Interviewer: The target is a PIN domain-containing protein from Olsenella, possibly just one domain of it: MQRPSRLLLDTNVWINNYLGSRPGHDAARDFITFALERELELYFSISSAADIFYLLKTEFKICSRRADGGLTESAALAATNAAWACVRNMRQLAMPVGLDASDCWYADKLQVVHPDFEDDLIMAAAQRIHASYLVTEDKALIQNAVVPCASPDRLLSLLQALEA

The starting design is a 67-residue minibinder: DDDDDELEQVVASLQQLIQELREQYRRRSESGDSDDDDADEILLMIAELRQLIDMMENQHILAKRRR

A model of the two together, with the target as the first chain:
């Protein structure tokens, strides 16, 4: 097996990296750290970027509201700026995969294999860049994907075994 | 360099959210409210954000080596 080089991480793996309370946080952090140590190329799809931003912003605003019982304008701004900062950090660590008109057409074909439009867009992006792996926690996507696909923990184990 | 300046801006944004949470914790402590779950949650969020900053700084060092 050739050493994998291009790794497209799905929306939830990126979110898990940035939110320490999520169950998948350690796996995402450890995988990204391993990939950076081994100079593997990390990617994100532009189709994920908006979802990542809005989920992080929502989480940071929820934390502020519960802590205060209400949400001030300064707390809302700080939460929003933290979400911008996380997306900026992701752009420093990883390369974007742009959207292409063919992605929608391919997602229509992928619907019969995996009926989830957002996942199908990410699969199309992974195929177009010839990703070595699409990395996700979604068991249905792992099962249905038309590209090599694994969870962060599973792929980390495989890569470490290859180095042994 | 420009990448270090960008990380500094990212860290500053996260530190500003930490400061907002610290102010909220201070106000709850001054009110004498014994809602321990909310106070504990503020401290957990602050710790989480500090750990995120540490993670970002470590990953930045590793990403710079790649270049």
């Amino acid at each position: 097996m050739q050493r994998p080089s291009r790794l497209l991480l799905d929306t939830n793996v990126w979110i898990n990296n940035y939110l320490g309370s999520r169950p998948g946080h350690d796996a995402a952090r450890d995988f990204i750290t391993f990939a950076l140590e081994r100079e593997l190329e990390l990617y994100f799809s532009i189709s994920s970027a908006a979802d990542i931003f809005y989920l992080l912003k929502t989480e940071f605003k929820i934390c502020s509201r519960r802590a205060d019982g209400g949400l001030t304008e300064s707390a809302a701004l700080a939460a929003t700026n933290a979400a911008w900062a996380c997306v900026r950090n992701m752009r420093q660590l990883a390369m974007p995969v742009g959207l292409d008109a063919s992605d929608c057409w391919y997602a229509d074909k992928l619907q019969v294999v995996h009926p989830d439009f957002e996942d199908d867009l990410i699969m199309a992006a992974a195929q177009r860049i010839h990703a070595s792996y699409l990395v996700t926690e979604d068991k249905a996507l792992i099962q249905n994907a038309v590209v090599p696909c694994a969870s962060p923990d599973r792929l980390l184990s495989l890569l470490q075994a290859l180095e042994a | 360099d420009d990448d270090d300046d960008e990380l500094e801006q990212v860290v500053a944004s996260l530190q500003q959210l930490i400061q907002e949470l610290r102010e909220q914790y201070r106000r709850r402590s001054e009110s004498g409210d014994s809602d321990d779950d909310d106070a504990d949650e503020i401290l957990l969020m602050i710790a989480e954000l500090r750990q995120l900053i540490d993670m970002m700084e470590n990953q930045h060092i590793l990403a710079k080596r790649r270049r």

Where do they meet?

Designer: The binder's first helix lies along target A78, A82 and A85, with S74 and Q92 at either end. Its second runs from target C63 past Y18 to L36 and L93. All structures and effects on binding here come from computer prediction, not laboratory measurement.

Interviewer: Each variant is compared with the incumbent, the best design so far. Binder L52, in the second helix, rests against target Y18. Should the replacement L52H bind worse?

Designer: Yes, it is predicted to bind far worse, and the model finds no convincing way to seat it. The aromatic ring of target Y18 probably needs a hydrophobic partner, and histidine is too polar or the wrong shape.

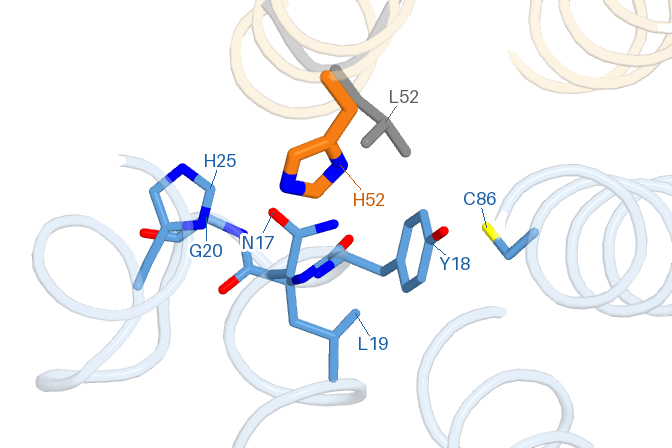
L52H near target Y18 and C86, with the old side chain gray, the new one orange and target residues blue. These views use one predicted model apiece and draw its polar contacts as dashes; the text counts only contacts that most of the models share.

Interviewer: Binder E6, early in the first helix, hydrogen-bonds to target Q92. Gain, loss or no change from E6H?

Designer: A predicted loss. Histidine only grazes target R88 and Q92. Although binder L49 picks up target F60, the ring seems a poor fit beside Q92.

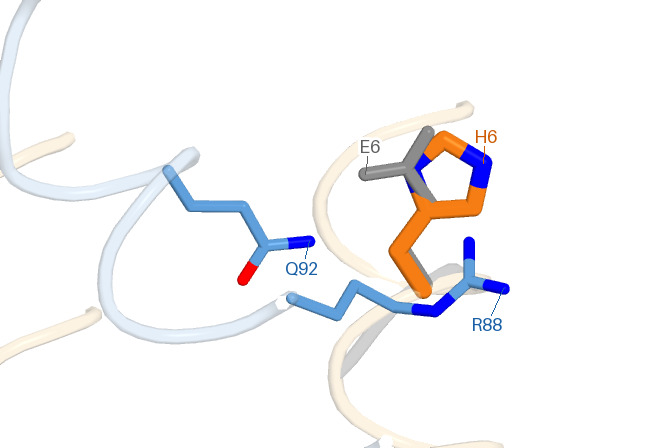
E6H with target R88 and Q92.

Interviewer: In the first helix, binder Q16 brushes target A78, while E20 hydrogen-bonds to target S74 and lies against A75. True or false: Q16N with E20F would favor binding.

Designer: False; the pair is predicted to disfavor it heavily. N16 has no lasting contact, and F20 meets target D68 and A75 but cannot bond to S74. I suspect that missing bond, though the replacements are not separated here.

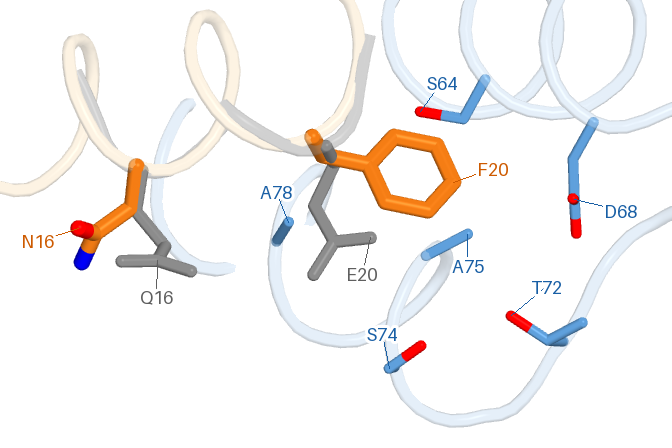
E20F and Q16N with target D68, S74, A75 and A78.

Interviewer: Binder A63, late in the second helix, skims target L36 and L93, and the terminal R67 has no regular partner. Would you expect A63G with R67Y to bind worse?

Designer: Yes, worse than the incumbent. Neither new residue holds on to the target, though binder M45 and L49 gain target F60. Glycine may loosen the helix, but either replacement could be responsible.

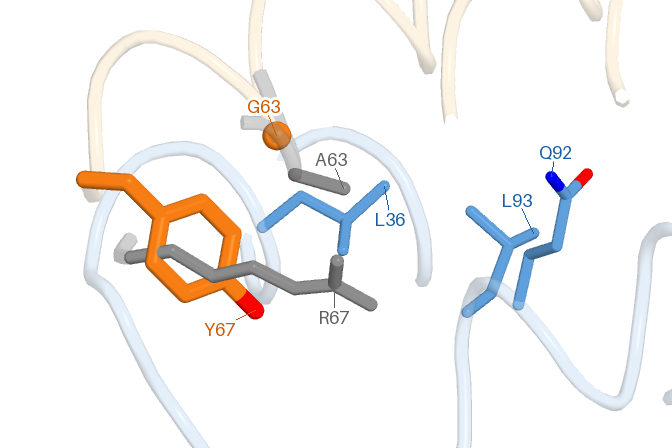
A63G and R67Y with target L36, Q92 and L93.

Interviewer: Binder R28, in the first helix, lightly touches target A67. Is R28F a gain, a loss or no change?

Designer: A predicted gain, so it becomes the incumbent. F28 makes no persistent target contact, so the contacts don't explain it. Removing a positive charge near target R65 and R66 might help.

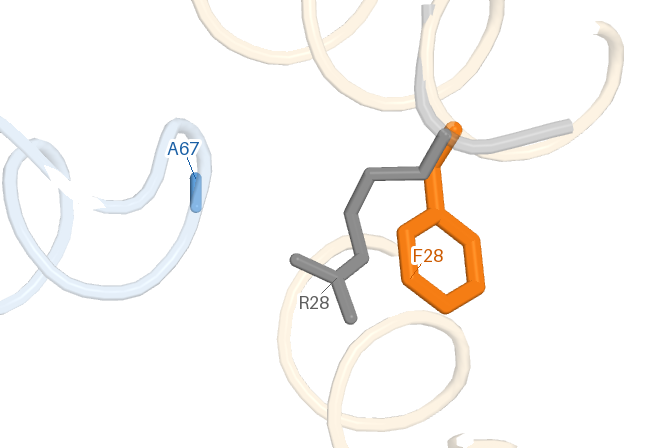
R28F with target A67.

Interviewer: Binder E20 still bonds to target S74 and touches A75. True or false: E20T would favor binding.

Designer: False; predicted binding is far worse. Threonine keeps target A75 but loses S74, and a new contact between binder M45 and target F60 doesn't compensate. The side chain is probably too short to reach the serine.

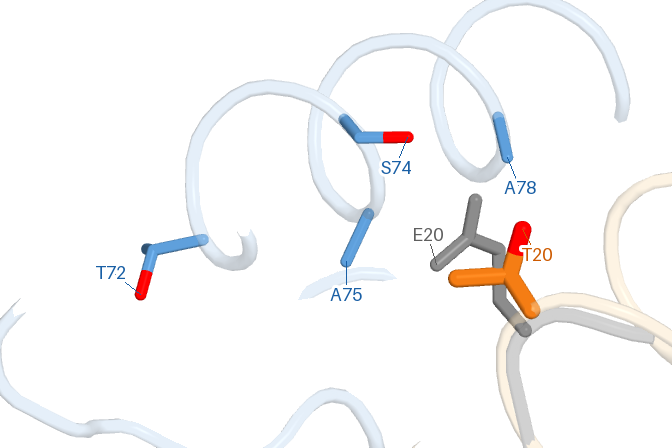
E20T with target S74, A75 and A78.

Interviewer: Binder Q59, in the second helix, hydrogen-bonds to target T33 and leans on L36 and L93. Should we expect worse binding from Q59T?

Designer: Yes, the prediction is worse. Threonine still touches both target leucines but drops the bond to T33, which suggests this position needs reach.

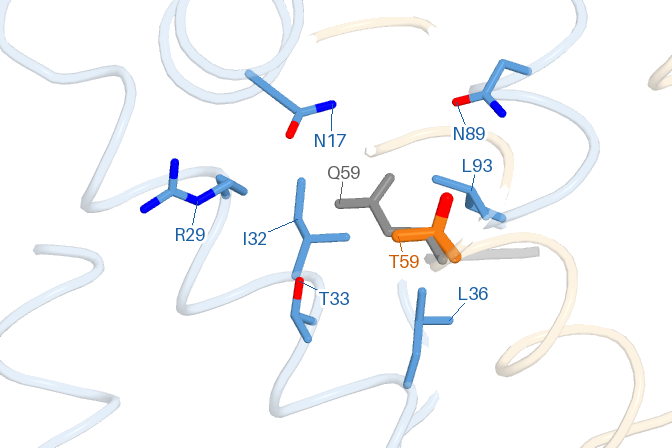
Q59T with target T33, L36 and L93.

Interviewer: Binder E41, in the second helix, starts with a salt bridge to target R66 but only grazes it in the incumbent. Gain, loss or no change from E41R?

Designer: A predicted gain, and it joins R28F in the incumbent. R41 hydrogen-bonds to the backbone of target C63 and R65, and binder D38 settles against target A67. A long hydrogen-bond donor plausibly suits these backbone carbonyls better than a marginal charge pair.

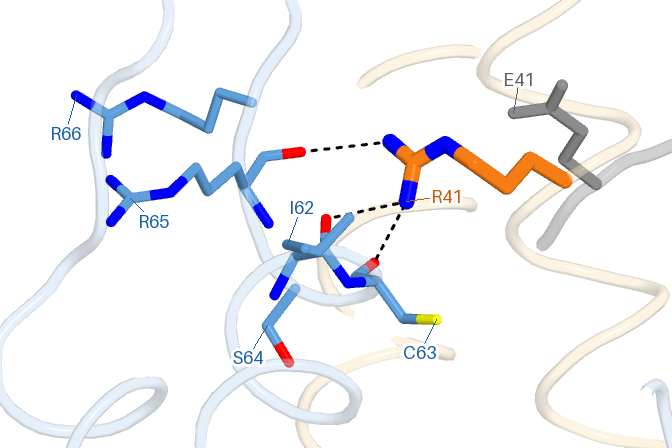
E41R with target C63, R65 and R66.

Interviewer: Take binder E20, against target S74 and A75. True or false: E20R would favor binding.

Designer: False; it is expected to weaken binding. Arginine merely brushes target S74 and A78. Binder L21, D38 and R41 also lose contacts with target S64, A67 and R65, respectively. Length alone seems insufficient, and S74 probably prefers glutamate's hydrogen-bond acceptor.

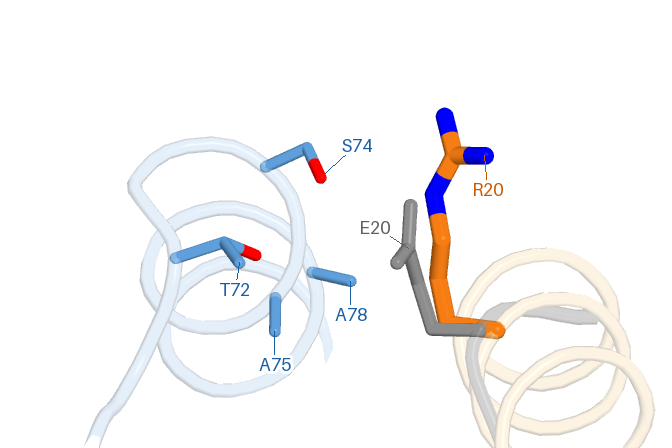
E20R with target S74, A75 and A78.

Interviewer: Binder L17, in the first helix, sits among target F60, A78, A79 and A82. Binder Q59 has target T33, L36 and L93. Should L17F with Q59W bind worse?

Designer: No, it is predicted to bind better, and both replacements enter the incumbent. F17 keeps leucine's partners. W59 retains the bond to target T33 and both leucines while adding N17 and I32. Elsewhere, binder S13 gains target N81, L14 gains A85, and L21 shifts from S64 to C63. Binder D38 loses target A67, and R41 its bond to R65. The rings likely fill hydrophobic space more fully, but neither can take the credit alone.

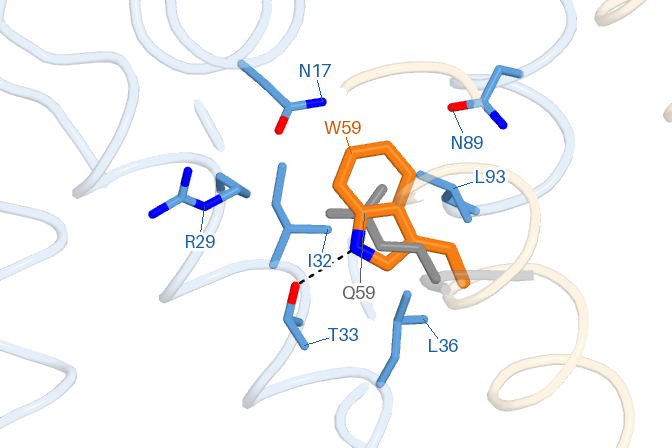
Q59W with target N17, I32, T33, L36 and L93.

Interviewer: Binder Q16 makes only glancing contact with target A78. Gain, loss or no change from Q16E?

Designer: No real change is predicted, so the incumbent stays. Glutamate is just as distant from target A78, probably too peripheral for its charge to matter.

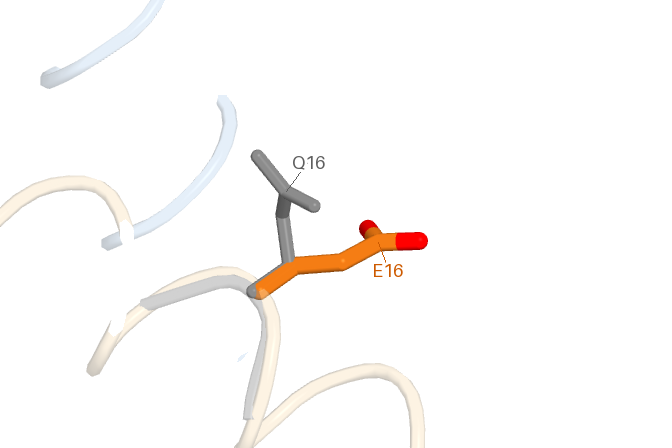
Q16E, with no target residue close enough to be drawn.

Interviewer: Binder Q24, in the first helix, hydrogen-bonds to the backbone of target R65 and touches R66. True or false: Q24I would favor binding.

Designer: False; predicted binding is about the same. Isoleucine moves to target S64, and binder E48 gains a hydrogen bond to target S21. Either these offset the lost bond or it contributes little.

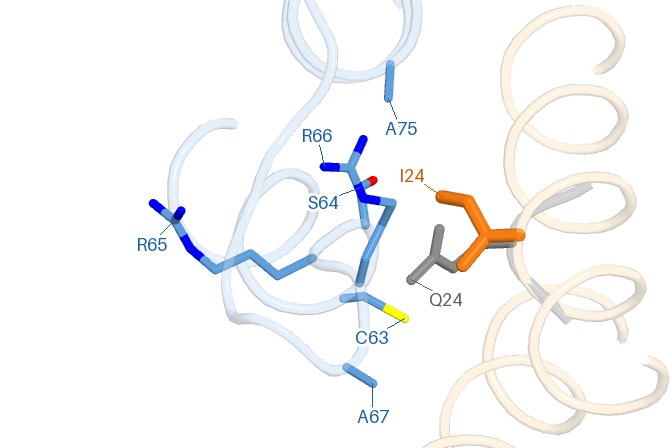
Q24I with target S64, R65 and R66.

Interviewer: Binder F28 now lies against target R66 and A67. Would F28M be expected to bind worse?

Designer: No, about the same. Methionine has no stable target contact, while binder Q24 picks up target S64. The ring seems dispensable, which fits the idea that the earlier gain came from removing arginine.

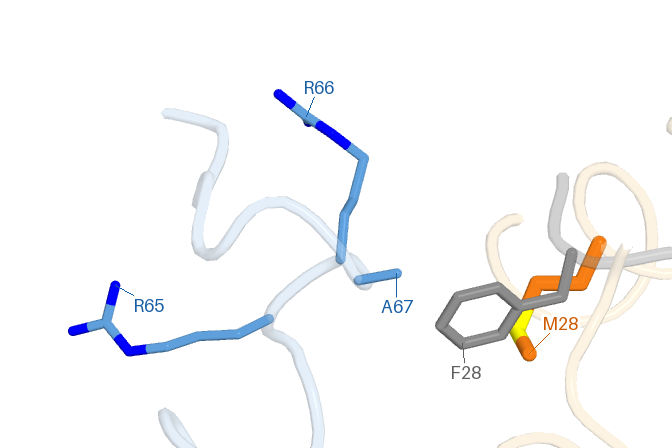
F28M with target R65, R66 and A67.

Interviewer: Binder D3, in the first helix, skims target Q92. Binder E48, in the second, touches target G20 and S21 and bonds to the S21 backbone. Gain, loss or no change from D3H with E48T?

Designer: Essentially no predicted change. H3 stays marginal at target Q92, T48 keeps only G20, and binder M56 loses target C86. The bond to S21 appears optional.

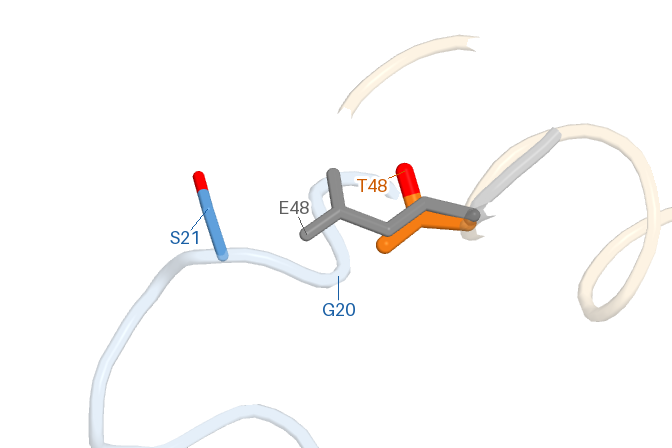
E48T with target G20 and S21.

Interviewer: Binder M56, in the second helix, nestles against target Y18, C86 and N89. True or false: M56Q would favor binding.

Designer: False; the model expects weaker binding. Glutamine keeps only target N89. It is similar in length to methionine, so its polar amide is the likely mismatch with Y18 and C86.

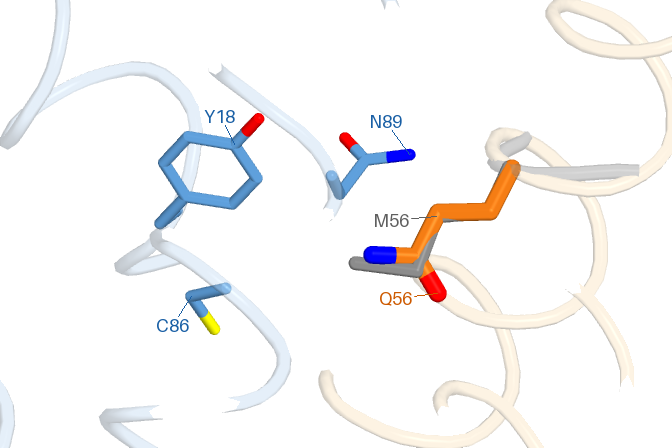
M56Q with target Y18, C86 and N89.

Interviewer: Binder E6 bonds to target Q92. Binder W59 bonds to target T33 and covers N17, I32, L36 and L93. Should E6T with W59Y bind worse?

Designer: No, the prediction is level with the incumbent. T6 touches target Q92 without a hydrogen bond. Y59 bonds to target N17 instead of T33 and keeps I32, L36 and L93, while several other contacts shift. Either polar aromatic seems workable, and the Q92 bond looks nonessential, although opposing effects could cancel.

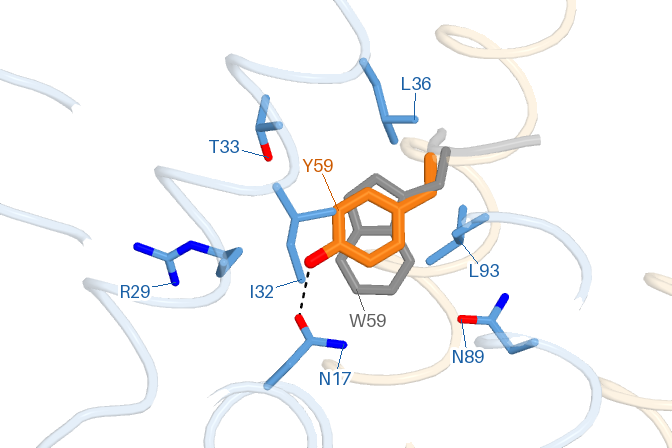
W59Y with target N17, I32, T33, L36 and L93.

Interviewer: Binder Q24 bonds to the backbone of target R65, and binder E48 to that of target S21. Gain, loss or no change from Q24I with E48S?

Designer: No appreciable change is predicted. I24 again meets target S64, and S48 bonds to the backbone of target G20. Both spots seem to accept alternative contacts.

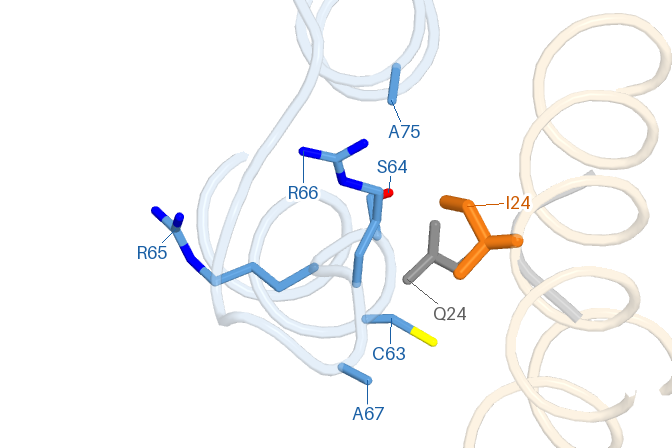
Q24I with target S64, R65 and R66.

Interviewer: Binder L21, in the first helix, rests on target C63. True or false: L21I would favor binding.

Designer: False; binding is computed to be much the same. Isoleucine only grazes target C63 and S64, while binder E20 gains a bond to the target A75 backbone. A snug fit at C63 may not be required.

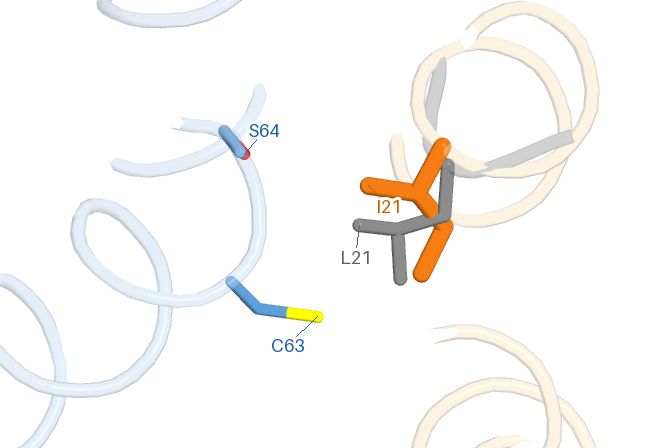
L21I with target C63 and S64.

Interviewer: Binder S13, in the first helix, touches target N81, while binder D40, in the second, has no consistent partner. Should S13A with D40Q bind worse?

Designer: No, predicted binding is about equal. A13 keeps target N81, Q40 stays uninvolved, and binder F28 loses target R66. The serine hydroxyl appears unnecessary.

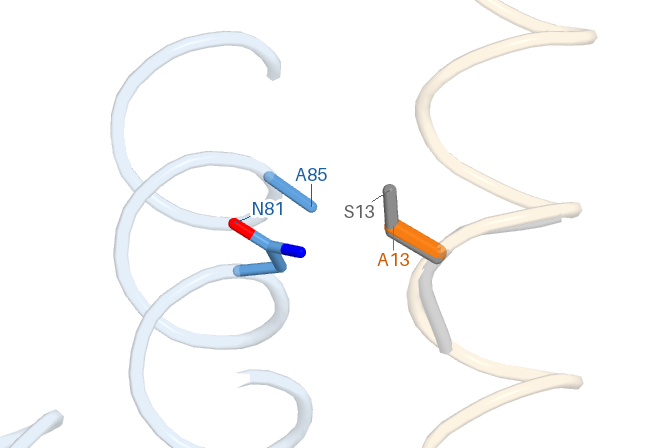
S13A with target N81 and A85.

Interviewer: Which design comes out best?

Designer: The one carrying L17F, R28F, E41R and Q59W. It is predicted to bind far better than the start, with a confidently modelled interface. Its sequence is: DDDDDELEQVVASLQQFIQELREQYRRFSESGDSDDDDADRILLMIAELRQLIDMMENWHILAKRRR

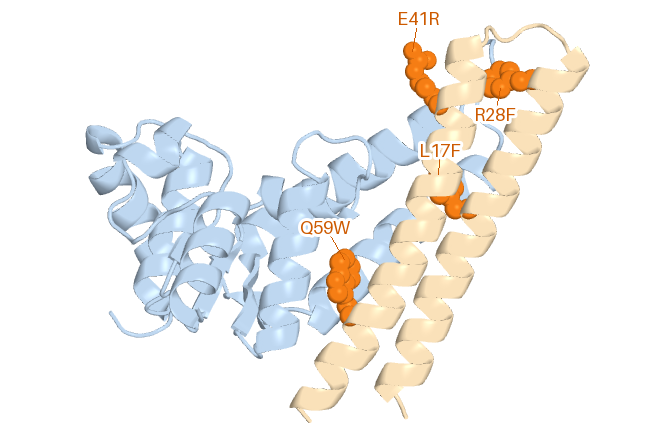
The whole final complex, with the target pale blue, the binder pale orange and side chains that differ from the start as orange spheres.

Interviewer: What does this target want from a binder?

Designer: The predictions favor a hydrophobic center, with binder L52 against target Y18 and M56 against Y18, C86 and N89. They favor glutamate at binder position 20, bonding to target S74. The best design also puts F17 among target F60 and the nearby alanines, and W59 across I32, L36 and L93, where tyrosine seems acceptable too. Those rings help as a pair. Binder V10 and L14 cover target A82, A85 and R88, but are never varied.

At the edge, the predictions prefer phenylalanine or methionine over arginine at binder position 28, and arginine over glutamate at 41, though R41's backbone bonds don't persist in the final model. Binder positions 3, 13, 16, 21, 24, 40 and 48 appear to tolerate modest changes.

They disfavor histidine at binder positions 6 and 52, glutamine at 56, threonine at 59, and A63G with R67Y. Every variant that gives up binder E20 is predicted to bind worse.